The target is a bacterial four helix bundle protein: MSATNGKPGELTAISKAKDLVNHTMWASNKVFPKSVRFTLSQRMETAALDVLECLIEANEIFPRSAAETAERLDLQKRALTKCKLLLNLLDIALERGYIDIRRCEDWTKKILDVKNLTASWRKKDAARFSPKG

The starting binder was a nanobody, numbered here sequentially along its chain: EVQLVESGGGVVQPGGSLRLSCAASGFPFGFYTMSWVRQAPGKGPEWVSRIPAITGTTYYADSVKGRFTISRDNSKNTLYLQMNSLRPEDTALYYCARWDYKKQRFESSSQGTLVTVSS

The two are predicted to dock like this:
Amino acid sequence: MSATNGKPGELTAISKAKDLVNHTMWASNKVFPKSVRFTLSQRMETAALDVLECLIEANEIFPRSAAETAERLDLQKRALTKCKLLLNLLDIALERGYIDIRRCEDWTKKILDVKNLTASWRKKDAARFSPKG
Amino acid sequence: EVQLVESGGGVVQPGGSLRLSCAASGFPFGFYTMSWVRQAPGKGPEWVSRIPAITGTTYYADSVKGRFTISRDNSKNTLYLQMNSLRPEDTALYYCARWDYKKQRFESSSQGTLVTVSS
């Protein structure tokens, strides 16, 4: 299945990561108490930015060696790890009552969109650039 | 109305296993952090395990780590506790609890299910 509007899957993942960054910046700033500004809010914002950064960097590597393939795949894995971190931090925000169920559901969907697109992209890259044996 | 109904308790020999269930109704179960709590005879409540609403990151009291597994099936509105390698000190009334986002504590309105581990 092609990416949105015919774009490659990596461009769609990056587009969704930008959406996630924008949503995270808005939500953490608007709805979280100022008392967690330098802890929970900052950590969520940093994790979202790390996702976007890792995916942009991965997309800039066209592998010409095994080492470059590994670097591209590692950046995608780091982005996936940061999505998992975001989901765990969102659990904390929900438990603390900083967000309601509707906001939690919407935010979770945005994280999962990025996570699923990145996982699919990484799987395709692993098949494309790595020997299968 | 919020309801939590536990089942699966009973008498078992040391080293045995039991699986507890907690059927939930009256609230959107999939969006609530849930826990198991136990109360041994003559003792106060002891937290056993917790499972968050969004992730599968589970937490356990040190006394049960490696032996007990909390899980949930949101399609059935049911919380589970798989208890393996049971010991006499696991004997207690077990009940499930729902995280109250306003009060910031676990709440339960249930009777619990009794687990007795004896030879």

The site lay on two target helices, one carrying L87, N88, D91, L94, E95 and R96, the other I101, C104, E105 and T108, with G97 in the loop between them. All structures and outcomes described here came from computation, not experiment. Each mutant was built on the best design so far, called the reference, and compared with it; substitutions were always in the binder.

The first mutant combined T57->I, Y101->K and Q104->G. T57 had hydrogen bonded to target N88, Y101 had rested on target L94 and E95, and Q104 had bonded to the E95 backbone while touching target R96. The predicted hold on the target was far looser. No reliable pose emerged, so lost hydrogen bonds were only a possible cause, and no single substitution could be blamed.

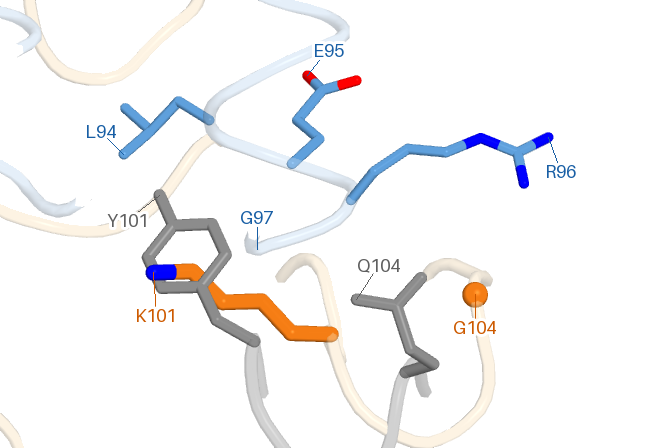
Y101->K and Q104->G are shown with target L94, E95, R96 and G97, with old side chains gray, new ones orange and target residues blue. Here and below, any dashes link polar atoms that lie close in one sampled model; the discussion ignores those that don't recur across predictions.

Next came F31->L, T33->V and Y101->N. On the target, F31 had covered I101 and E105, T33 had hydrogen bonded to E95, and Y101 had lain against L94 and E95. The model estimated that these substitutions diminished binding. L31 kept only I101, V33 touched E95 without bonding, and N101 bonded to the L94 backbone and met target G97. Giving up both aromatic rings may have cost more than the new bond returned.

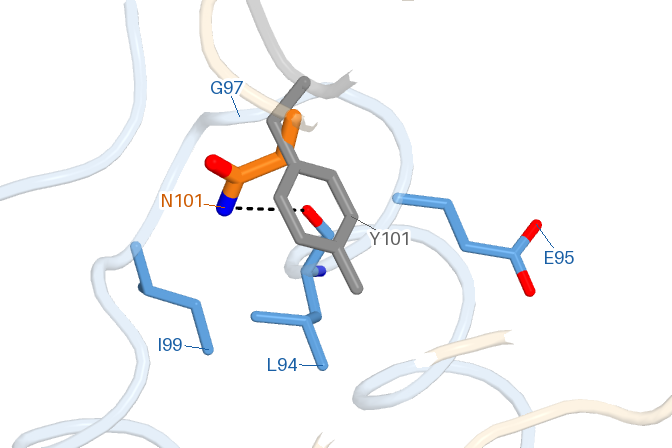
Y101->N is shown with target L94, E95, G97 and I99.

T33->Q, made alone, replaced the threonine bonded to target E95 with a longer amide. The bottom line was essentially unchanged predicted binding. Q33 only grazed E95, which suggested that the threonine's hydrogen bond was dispensable.

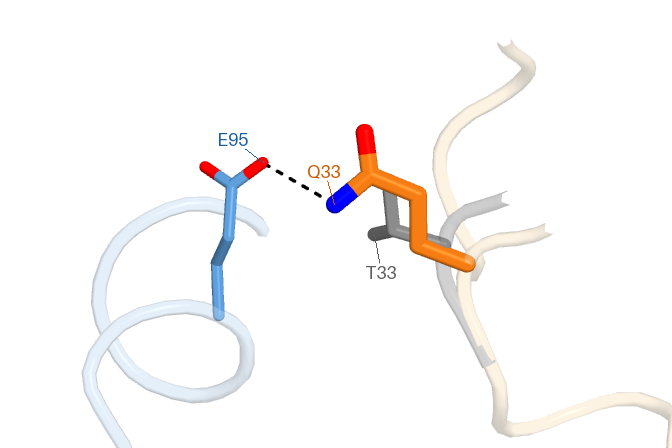
T33->Q is shown beside target E95.

P52->H, I54->H and W99->T came together. P52 had sat against target D91; I54 had contacted target L87, L90, D91 and C104, its backbone bonding to D91; and W99 had leaned on target E95 and bonded to its backbone. The combination seemed to hurt predicted binding badly. The binder could not be placed with confidence, perhaps because the histidines fitted poorly against the helices or because threonine lacked the tryptophan's reach.

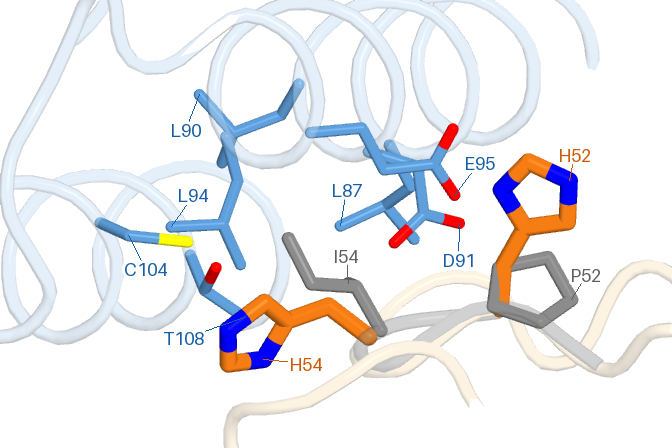
I54->H and P52->H, laid onto the reference pose, are shown with target L87, L90, D91, L94, E95, C104 and T108.

Another mutant joined P52->S, Q104->G and E107->D. P52 had touched target D91 and Q104 had engaged target E95 and R96, while E107 had no lasting partner. In the prediction it performed on par with the reference, which was retained. S52 gained a hydrogen bond to D91, but G104 lost contact, as did I54 with target L90, and binder T33 no longer packed against E95. Gains and losses may have cancelled.

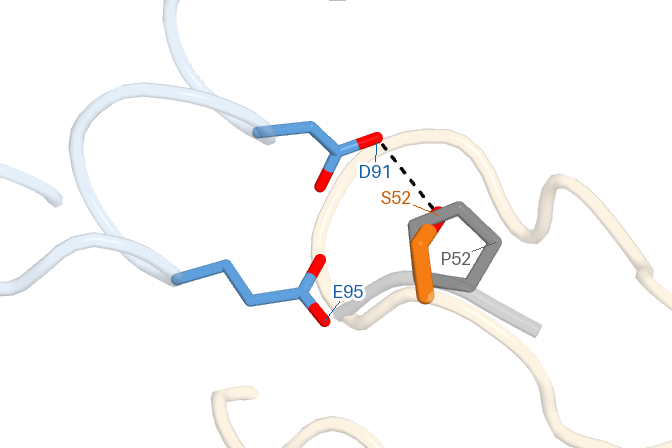
P52->S is shown with target D91 and E95.

P52->S was then combined with T33->A and R105->T. P52 had rested on target D91, T33 had bonded to target E95, and R105 had made no stable contact. The modelled hold was tighter, and all three substitutions passed into the new reference. S52 again bonded to D91 and A33 sat against E95, although I54 left target L90. A serine hydroxyl suits a carboxylate, and may have paid off here because binder Q104 was intact, but the contributions could not be separated.

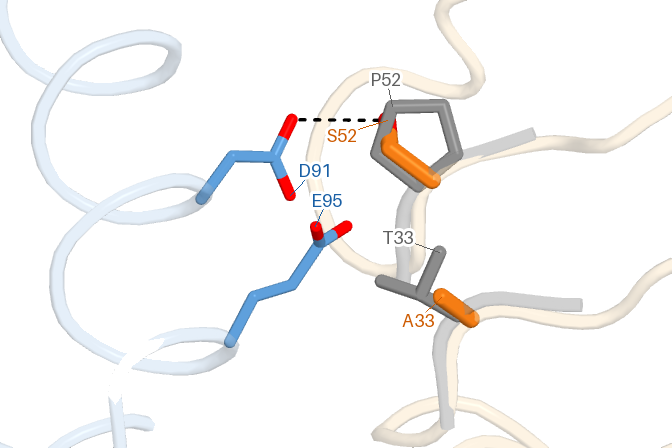
P52->S and T33->A are shown with target D91 and E95.

Y32->N put a small amide in place of the ring lying on target I101. The model estimated that this diminished binding. N32 scarcely reached I101, and although binder Y101 now touched that residue and I54 regained target L90, neither apparently made up for the lost aromatic surface.

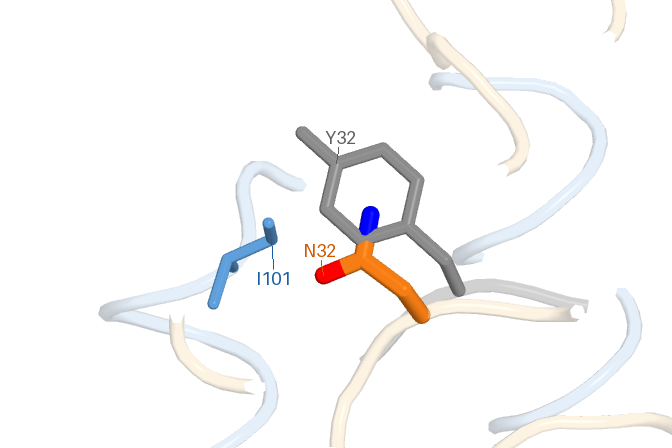
Y32->N is shown beside target I101.

I54->R changed the isoleucine that, in this reference, nestled among target L87, D91, L94 and C104. The upshot was much poorer predicted binding. There was no trustworthy pose to inspect, but a long, charged side chain probably did not suit this largely hydrophobic patch, even with D91 nearby.

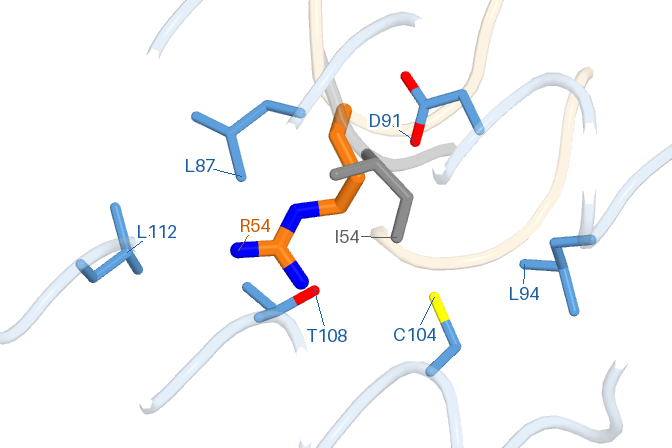
I54->R is shown with target L87, D91, L94, C104, T108 and L112.

A33->I, R50->N and T55->P followed. A33 had touched target E95, R50 had formed a salt bridge with it, and T55 had lain across target L87, N88 and D91, bonding to D91 through both side chain and backbone. Together they appeared to hurt modelled binding severely. No pose was convincing. Asparagine lacks the charge for a salt bridge, proline has neither a hydroxyl nor a backbone NH, and isoleucine adds bulk; any of these could have contributed.

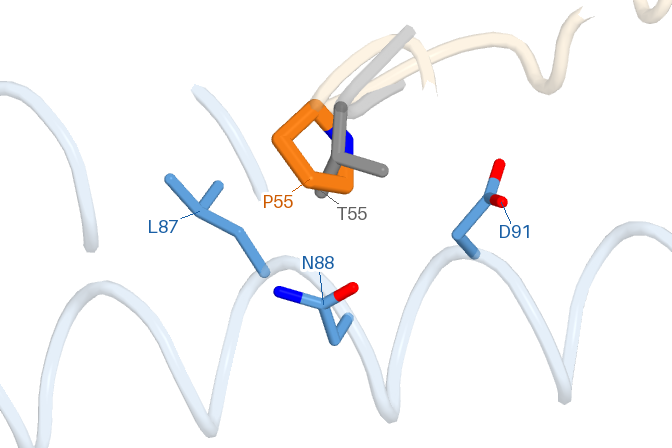
T55->P is shown with target L87, N88 and D91.

F31->I exchanged the ring then spanning target L94, I101, C104 and E105 for a branched aliphatic side chain. This mutant was predicted to perform far worse than the reference. I31 kept only I101 and E105. Elsewhere, binder I54 picked up target L90 and binder Y101 picked up I101, but A33 and W99 stopped packing against target E95. Hydrophobicity alone seemed insufficient, and the ring's reach may have helped seat the whole binder.

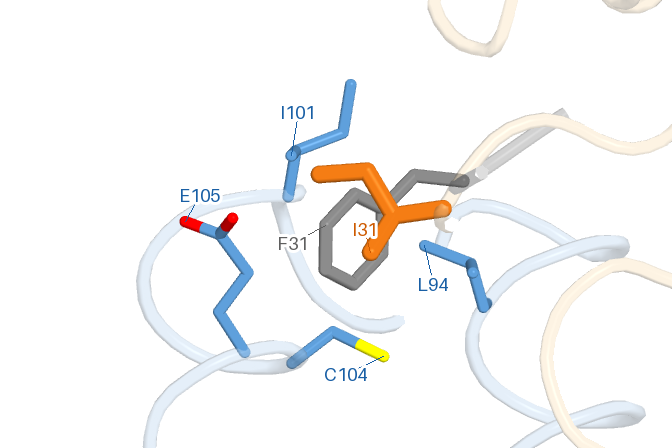
F31->I is shown with target L94, I101, C104 and E105.

Y101->R replaced the tyrosine resting on target L94 and E95. The computed hold became tighter, and this mutant became the reference. R101 hydrogen bonded to the L94 backbone and lay along target L94, G97 and I101, while binder Q104 let go of target R96. Carbonyls near a helix end are often open to donors, and arginine probably gained by reaching one while also packing along its length. The earlier asparagine had made that bond with less packing, though both it and lysine were tested only alongside other substitutions.

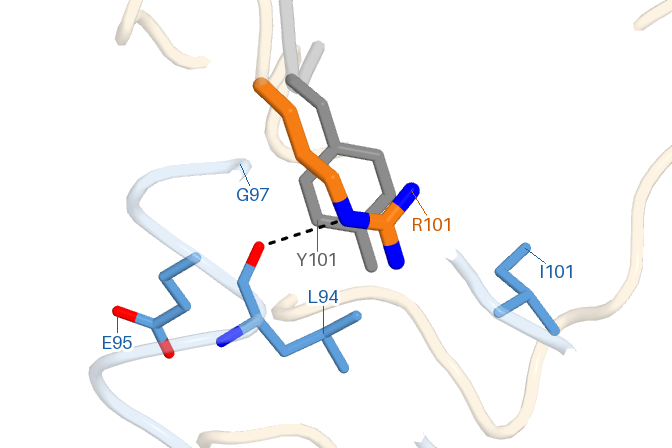
Y101->R is shown with target L94, E95, G97 and I101.

The next mutant carried F31->N, A33->G and R50->F. F31 had covered target I101, C104 and E105, while A33 had touched target E95 and R50 had paired with its charge. The net result was far poorer predicted binding. No dependable pose was found. Losing the ring at 31 and the salt bridge at 50 were both plausible causes, and glycine may have added flexibility.

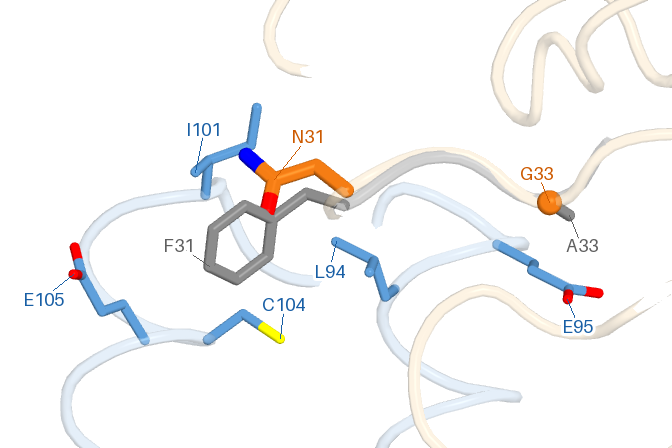
F31->N and A33->G, laid onto the reference pose, are shown with target L94, E95, I101, C104 and E105.

I54->Q introduced a neutral, polar side chain where isoleucine had met target L87, D91, L94 and C104. It seemed to hurt predicted binding greatly. Again the binder could not be reliably placed. Since glutamine fared like arginine, the likely problem was loss of the isoleucine's nonpolar fit rather than charge alone.

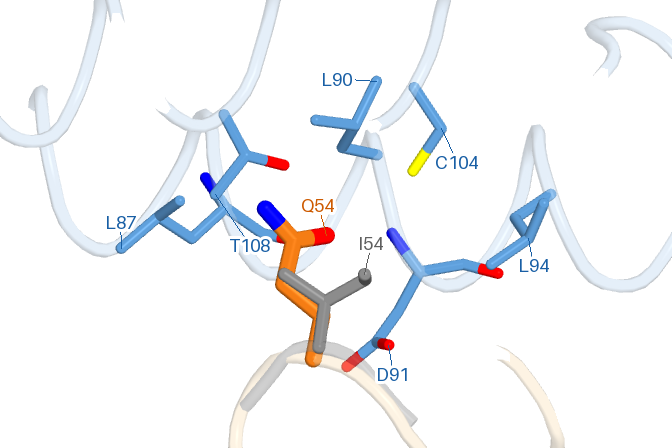
I54->Q, laid onto the reference pose, is shown with target L87, L90, D91, L94, C104 and T108.

Y32->R swapped the tyrosine on target I101 for a flexible cation. In the model it performed far worse than the reference. R32 found no steady partner, although binder P28 now touched I101 and binder R101 bonded to the backbone of target I99. As with asparagine, a polar group seemed a poor replacement for a ring against isoleucine.

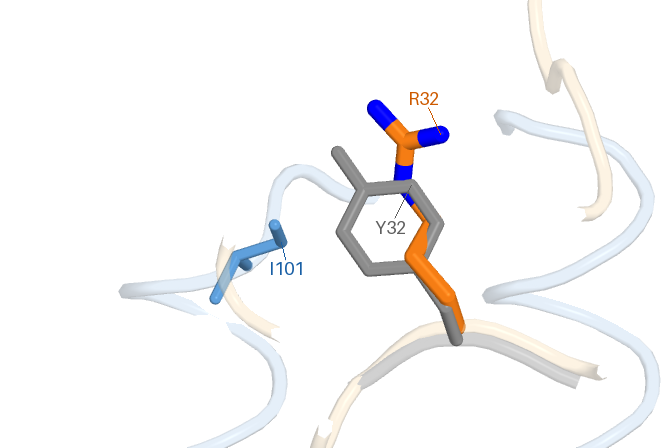
Y32->R is shown beside target I101.

Y32->V, T57->D and Q104->M were made together. Y32 had covered target I101, T57 had bonded to target N88, and Q104 had bonded to the backbone of target E95. The predicted hold was much looser. V32 lost contact, D57 only brushed N88, and M104 traded the hydrogen bond for packing against target R96. The extra contacts of binder P28 and R101 reappeared, but A33 left E95, and target D91 lost its bond from S52 and its packing with T55. An aspartate near that acidic residue may have unsettled the loop, though losing Y32 could itself have explained much of the drop.

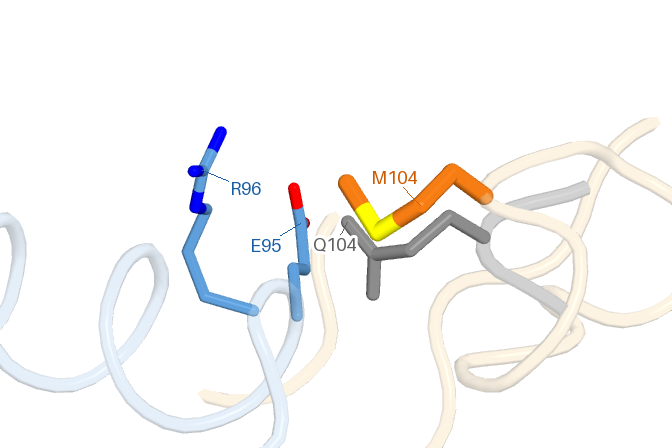
Q104->M is shown with target E95 and R96.

A53->L, T55->I and W99->L formed another mutant. A53 had skimmed target D91, L94 and E95; T55 had bonded to D91 and touched target L87 and N88; and W99 had bonded to the E95 backbone. The modelled hold loosened greatly. With no credible pose the cause remained uncertain, but the hydroxyl and indole donors were gone, and leucine may have been crowded at 53.

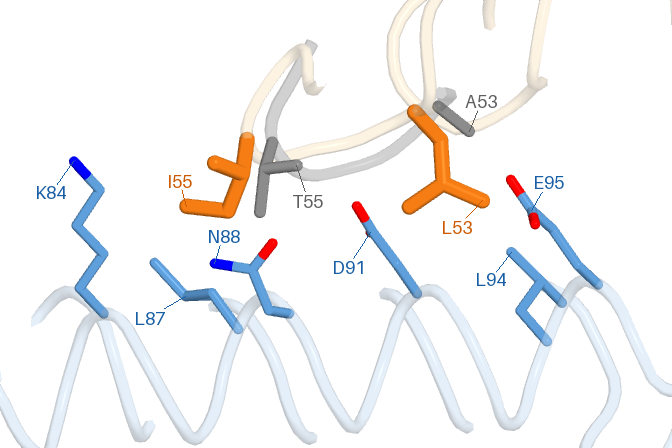
T55->I and A53->L, laid onto the reference pose where needed, are shown with target K84, L87, N88, D91, L94 and E95.

W99->K changed only the tryptophan that lay against target E95 and bonded to its backbone. The model estimated that this sharply diminished binding. K99 hardly touched E95 despite their opposite charges, suggesting that a flexible amine could not replace the indole's broad face and rigidly placed donor.

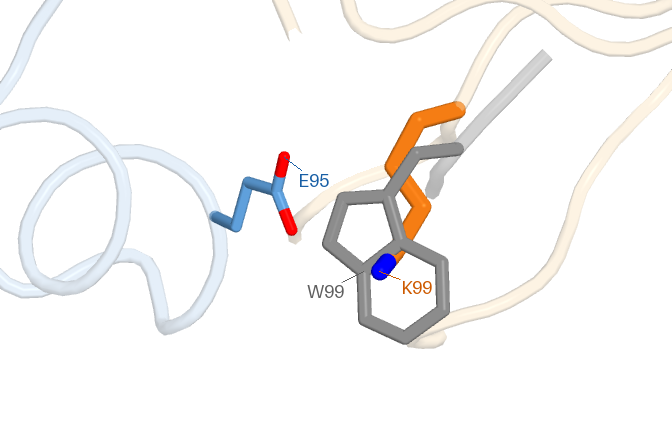
W99->K is shown beside target E95.

The best design overall was the Y101->R mutant, which also carried T33->A, P52->S and R105->T. It had a confidently modelled interface and was predicted to bind far better than the starting nanobody.

Its sequence was: EVQLVESGGGVVQPGGSLRLSCAASGFPFGFYAMSWVRQAPGKGPEWVSRISAITGTTYYADSVKGRFTISRDNSKNTLYLQMNSLRPEDTALYYCARWDRKKQTFESSSQGTLVTVSS

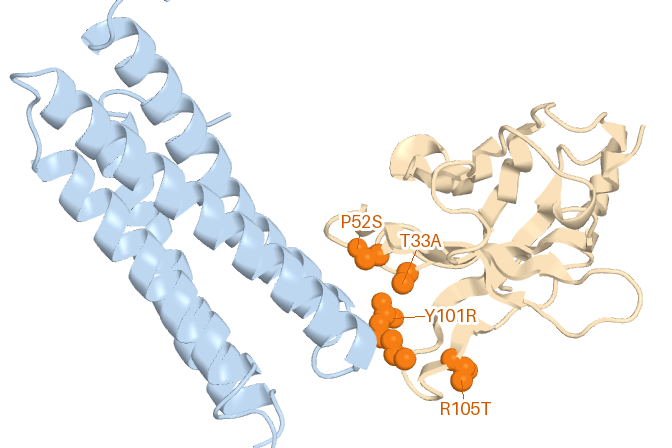
The whole final complex is shown with the target pale blue, the binder pale orange and the side chains that differ from the start as orange spheres.

Taken together, the predictions favored a binder that covered the target's exposed hydrophobic residues while offering donors to target D91, E95 and the backbone at the helix end. Single substitutions gave the clearest evidence. They favored isoleucine at binder position 54 against target L87, L94 and C104, aromatic rings at 31 and 32 over target I101, tryptophan at 99 against target E95, and arginine at 101 reaching the backbone of target L94.

Support for the remaining polar contacts was less direct, because those positions changed only in combination. The favored arrangement had binder S52 and T55 bonding to target D91, T57 to target N88, and R50 and Q104 engaging the side chain and backbone of target E95, respectively. Alanine sufficed at binder position 33. The predictions argued against polar or charged residues at 54, against giving up the rings at 31, 32 or 99, and, more tentatively, against removing the charge at 50 or the hydroxyls at 55 and 57. Although the site was acidic, added positive charge was favored only where the side chain also fitted the surface.